The starting design was a 65-residue minibinder that lay against the loops and short helical stretches of YtxJ, a bacillithiol system protein from Halobacillus.

Target: MSIQLLKTKEEFAKVLNNEPIFFLLKHSLTCPISATAESEYEQYSQHSKIPCYELFVQDARELSNQVASDFEVRHQSPQAILFKDQQVAWHDSHGKLTKERLKHAAVEE

Starting binder: PHGYYRKELLKTKEDFEDFFDSVEDYMRELLEEGSEESREEFRMYKKAYREIKKMAKKKGFKIKR

A model of the two together, with the target as the first chain:
Amino acid sequence: MSIQLLKTKEEFAKVLNNEPIFFLLKHSLTCPISATAESEYEQYSQHSKIPCYELFVQDARELSNQVASDFEVRHQSPQAILFKDQQVAWHDSHGKLTKERLKHAAVEE
Amino acid sequence: PHGYYRKELLKTKEDFEDFFDSVEDYMRELLEEGSEESREEFRMYKKAYREIKKMAKKKGFKIKR
């Protein structure tokens, strides 16, 4: 599946209400580590049945901050978050985000 | 995963804080791995860190690290 970009709180709210399970990646354009995380996320998304979304922090700062506040997940970039039934089921902000960690989260959560 | 970054996009204090948080976390991970490849990557990010810290100071941002 292709990764879908979110920019606004309204777009995120629609996803939250319509998708029973999905990933969100916070990606920073000024962070050198985010490019590796993006590559791993793209690789995971190609074979995933779970919808994959992303935001660019510089383009979606208000949304990024609201996700951190509403779900009590400390902001980091890169940061992958798994939402299940409108709640955070898992998140990871290691610089070495891997498709294996994404697969594991999808199975265990 | 080399030390690529787009320093021309570092404009706000928040941009610099995000950069430093990410690089510090990753450098810590590299130290835990301890391989020769990880040590070389650590040195690359340490150099980038110092460069961007000077840039933040030049722009007048007080960021305690």

The binder's opening loop set Y5, L9 and L10 against target P32, L29 and T30, respectively. Its first helix offered D15 and D18 to target R61 as salt bridges, while F19, V23 and Y26, joined by Y45 from the second helix, covered target P32 and I33. Binder S22, D25 and E29 added hydrogen bonds. All structures and effects here were computed by comparing predicted interfaces, and none was measured.

Round 1 tried G3R, at a binder loop glycine that grazed target P32. The variant was expected to bind about as well as the starting design, which was kept. The arginine found no lasting partner on the target.

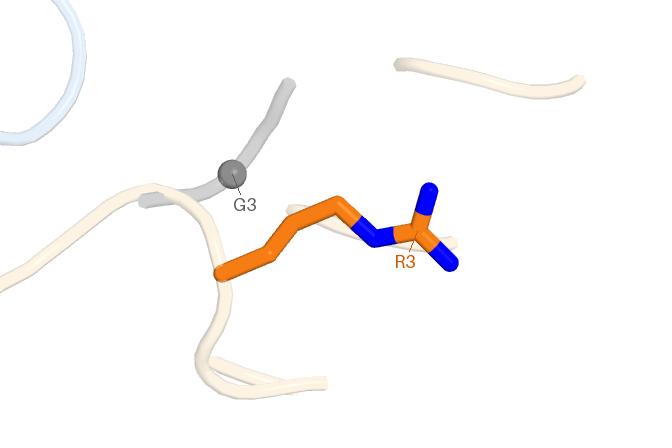
G3R with the old binder laid onto the new pose, old side chain gray and new orange; target residues, blue in close-ups, are too distant to be drawn. The close-ups each come from a single predicted structure, whose polar contacts are dashed; a bond that most other predictions lack is treated as absent in the text.

Round 2 made D18L, replacing an aspartate paired with target R61. The edit was expected to weaken binding. The variant could not be placed reliably, but leucine cannot form a salt bridge, so losing the charge was a plausible cause.

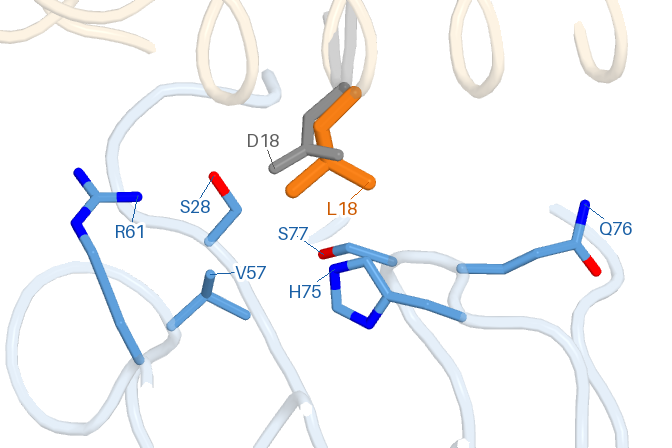
D18L with target residues including R61, Q76 and S77.

In round 3, E14D shortened a binder glutamate that rested against target R61. The predicted hold stayed about as it was, and the edit was not kept. The pose was uncertain, though retaining the negative charge may have been enough.

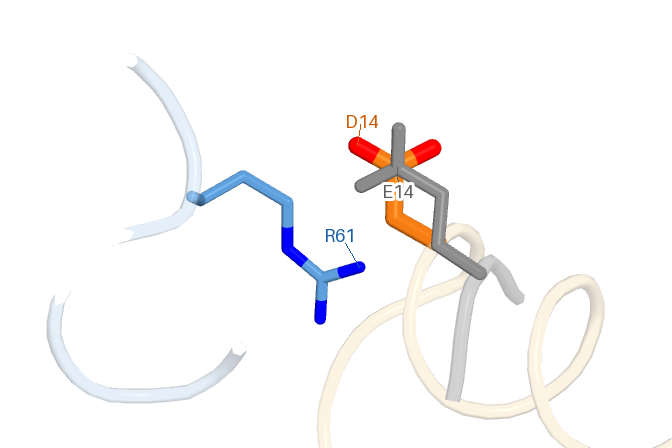
E14D with target R61.

Round 4 tested L9F, where the binder's leucine lay against target L29. Predicted binding was on par with that of the best design so far, so leucine stayed. No dependable pose emerged, leaving only the suggestion that another large hydrophobic group could serve here.

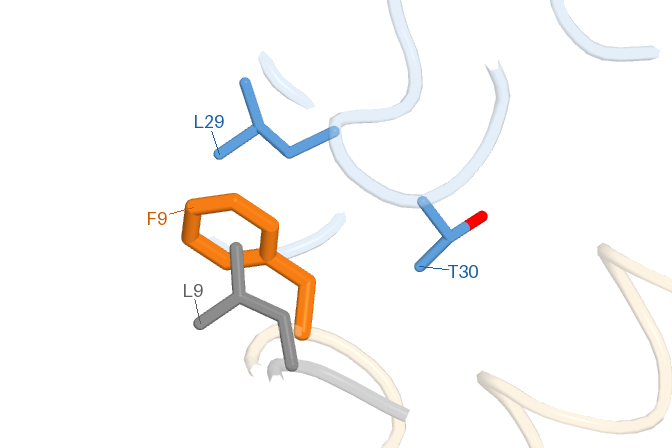
L9F with target L29 and T30.

Round 5 brought E33A, at a glutamate in the binder's first helix with no persistent target contact. The model estimated little change in binding, and the edit was set aside. Alanine made no lasting contact either, as expected of a position outside the interface.

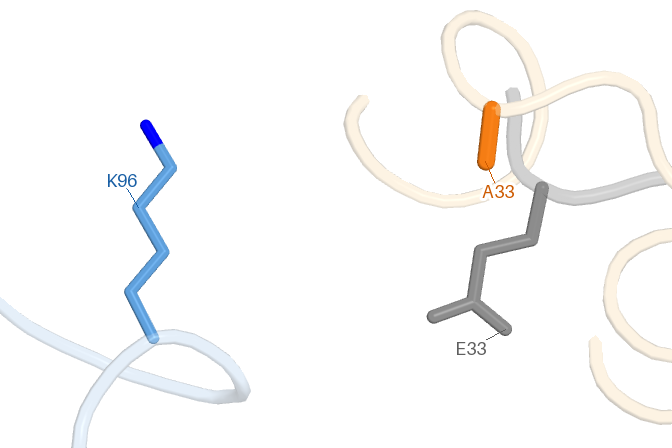
E33A with target K96.

Round 6 introduced S22D, at a binder serine hydrogen-bonded to the backbone of target S77. The predicted consequence was stronger binding, and this became the best design so far. Aspartate kept the backbone bond, nestled against S77, and added hydrogen bonds to the side chains of target S77 and H94. A carboxylate can accept hydrogen bonds through both oxygens, which probably suited this cluster of donors.

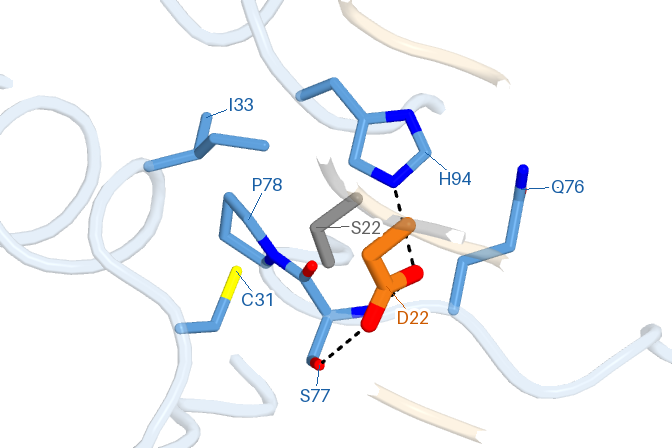
S22D with target residues including Q76, S77 and H94.

Round 7 applied Y5S to the S22D design, in which the tyrosine lay across target T30 and P32. The variant was expected to fall far short of the best design so far. Its placement was unreliable, but aromatic rings stack well on proline, and serine presumably could not supply that broad surface.

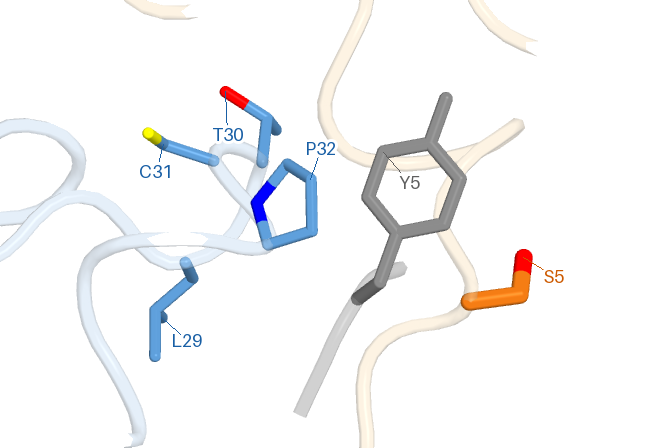
Y5S, laid onto the earlier design's pose, with target L29, T30, C31 and P32.

In round 8, D15E lengthened a binder aspartate that formed a salt bridge with target R61. This was expected to weaken binding. The glutamate lost the bridge and only brushed target Q58, while binder D22 lost a hydrogen bond to target S77. The charge was unchanged, so side-chain length apparently mattered here.

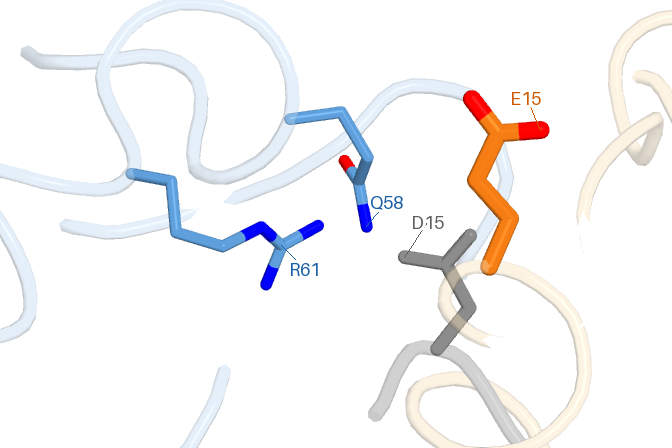
D15E with target Q58 and R61.

Round 9 made F19S, removing a binder ring that sat against target P32. The predicted hold was looser than that of the best design so far. The model gave no trustworthy pose, but a small polar group would likely leave the proline less well covered.

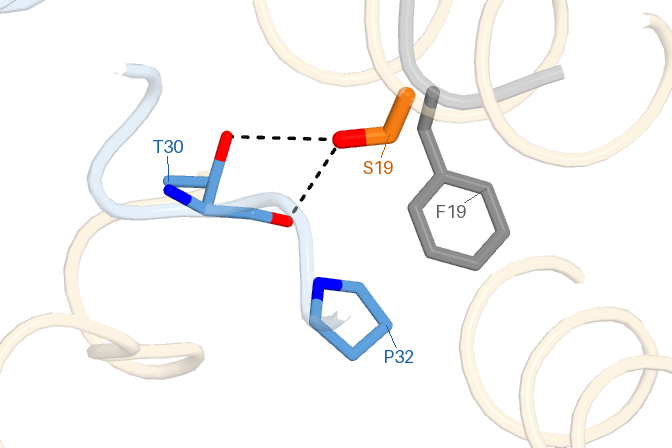
F19S with target T30 and P32.

Round 10 tested D25A. In the S22D design, this binder aspartate formed a salt bridge with target R74, hydrogen-bonded to Q76 and leaned on H94. Predicted binding was far better than that of the best design so far, and D25A was carried forward with S22D.

Alanine retained only the contact with H94. Binder D21 took up a salt bridge with target R74, while binder E14 lost its contact and salt bridge with target R61. These contacts do not readily explain so large a gain. Possibly alanine stabilized the helix, or eased repulsion among binder D21, D22 and D25.

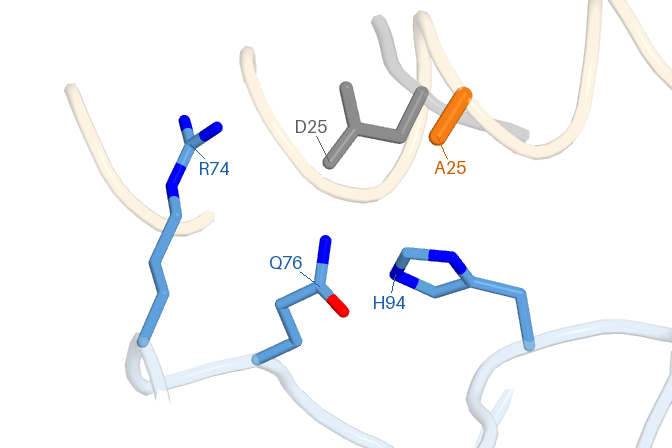
D25A with target R74, Q76 and H94.

Round 11 returned to G3R, now on the S22D+D25A design, where the glycine still skimmed target P32. The model estimated diminished binding. Arginine again lacked a steady partner, and binder Y4 gained contact with target H27 as binder R6 slipped off target L29. The loop seemed to have rearranged at a cost.

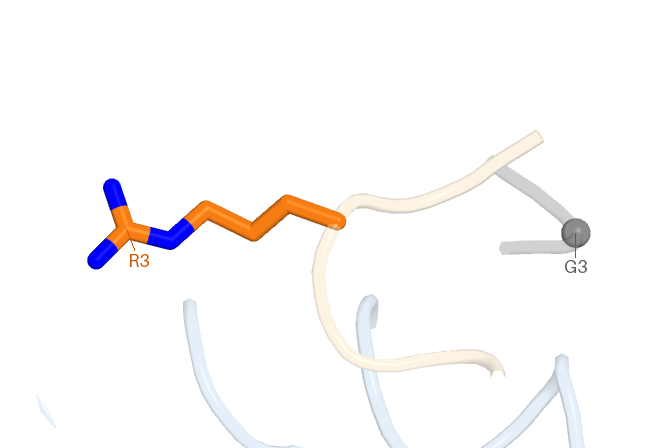
G3R with the old binder laid onto the new pose and no target residue close enough to draw.

Round 12 introduced H2I, at a binder histidine hydrogen-bonded to target T36. The predicted consequence was stronger binding, making H2I+S22D+D25A the best design so far. Isoleucine gave up the hydrogen bond and settled against target P32. Extending the nonpolar cover over the proline was probably worth more than a polar bond for which water could compete.

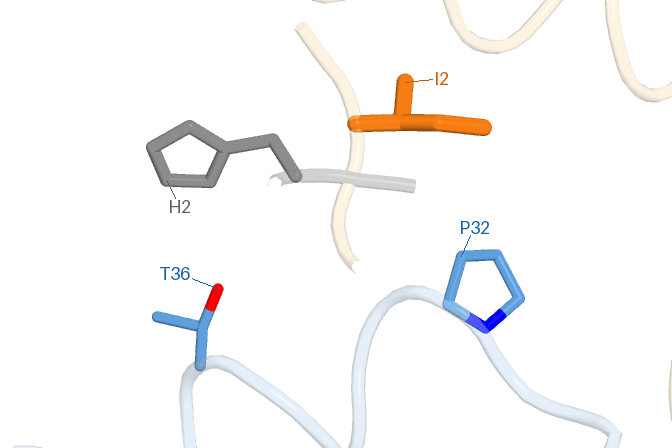
H2I with target P32 and T36.

Round 13 tried Y26V, where the binder's tyrosine spanned target I33 and G95. The variant was expected to bind less well than the best design so far. Valine still met I33 and also touched target H94, but no longer reached G95. A flat ring can lie close to the exposed backbone of a glycine, which the short, branched valine probably could not match.

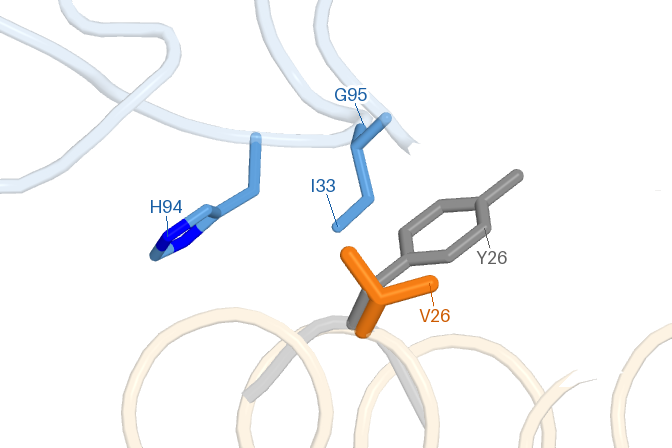
Y26V with target I33, H94 and G95.

Round 14 placed G3R in the H2I+S22D+D25A design, whose glycine lightly touched target P32 and A35. The edit was expected to weaken binding greatly. Arginine again made no lasting contact, and binder A25 left target H94, although binder E14 regained its salt bridge with target R61.

The same edit had thus been neutral, harmful and very harmful in successive designs. Perhaps glycine's small size or flexibility mattered more as the fit improved, though the contacts do not establish this.

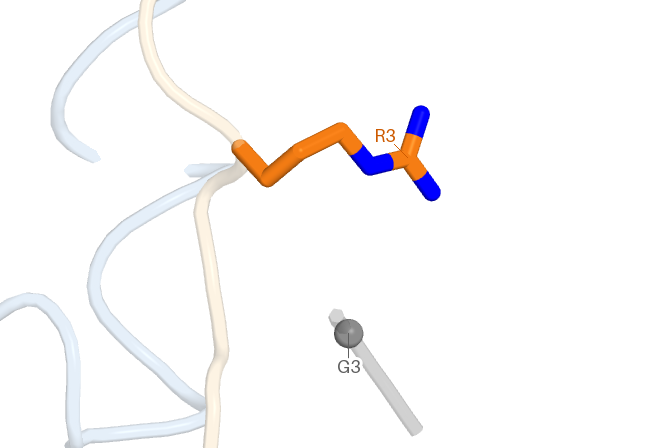
G3R with the old binder laid onto the new pose, no target residue being near enough to show.

In round 15, L9A trimmed the binder leucine that rested on target L29. The predicted hold was looser than that of the best design so far. Alanine lost L29 and only grazed target T30, and a renewed salt bridge between binder E14 and target R61 did not compensate. Since phenylalanine had been tolerated earlier, this position seemed to need hydrophobic bulk.

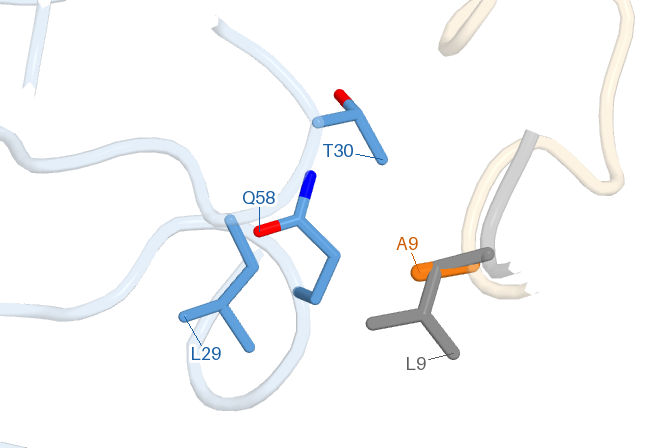
L9A with target L29, T30 and Q58.

Round 16 revisited E14D, with the binder glutamate now only brushing target R61. Predicted binding was on par with that of the best design so far, which was retained. Aspartate made no steady contact, again suggesting that this position contributed little.

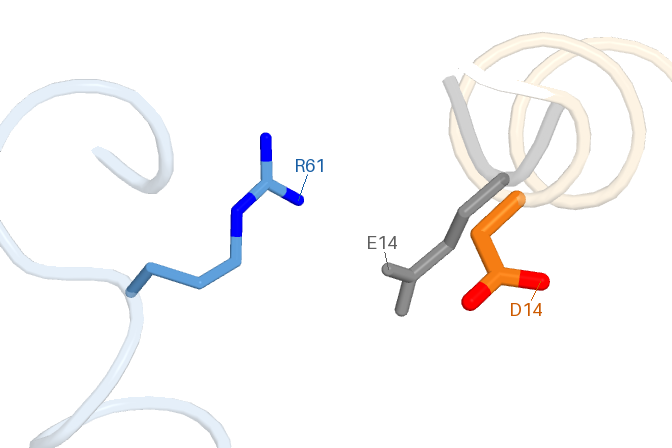
E14D with target R61.

The best design overall was H2I+S22D+D25A. It was predicted to bind far better than the starting design, and its interface was modelled with confidence.

Final binder: PIGYYRKELLKTKEDFEDFFDDVEAYMRELLEEGSEESREEFRMYKKAYREIKKMAKKKGFKIKR

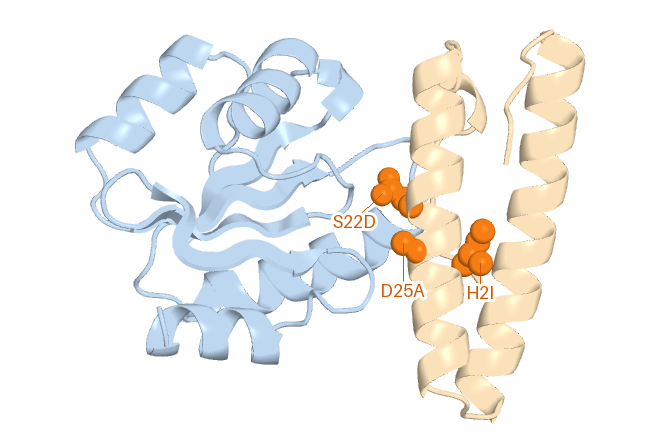
The final complex, target pale blue and binder pale orange, with side chains that differ from the start as orange spheres.

The predictions favored a binder that surrounded target P32 with nonpolar side chains: isoleucine at binder position 2 and aromatic rings at 5 and 19, with Y5 suffering most from a change to serine. They also favored a large hydrophobic residue at 9 for target L29, and tyrosine over valine at 26 for target I33 and G95. Binder R6, L10, V23, E29 and Y45 made contacts too, but were never edited.

On the polar side, the predictions favored aspartates at binder positions 15 and 18 for target R61, aspartate at 22 for target S77 and H94, and alanine at 25 beside H94. Positions 14 and 33 were indifferent to the edits tried. The changes to avoid were shrinking the large hydrophobic residues, lengthening D15, replacing D18 with leucine, and putting arginine in place of G3 in the improved designs.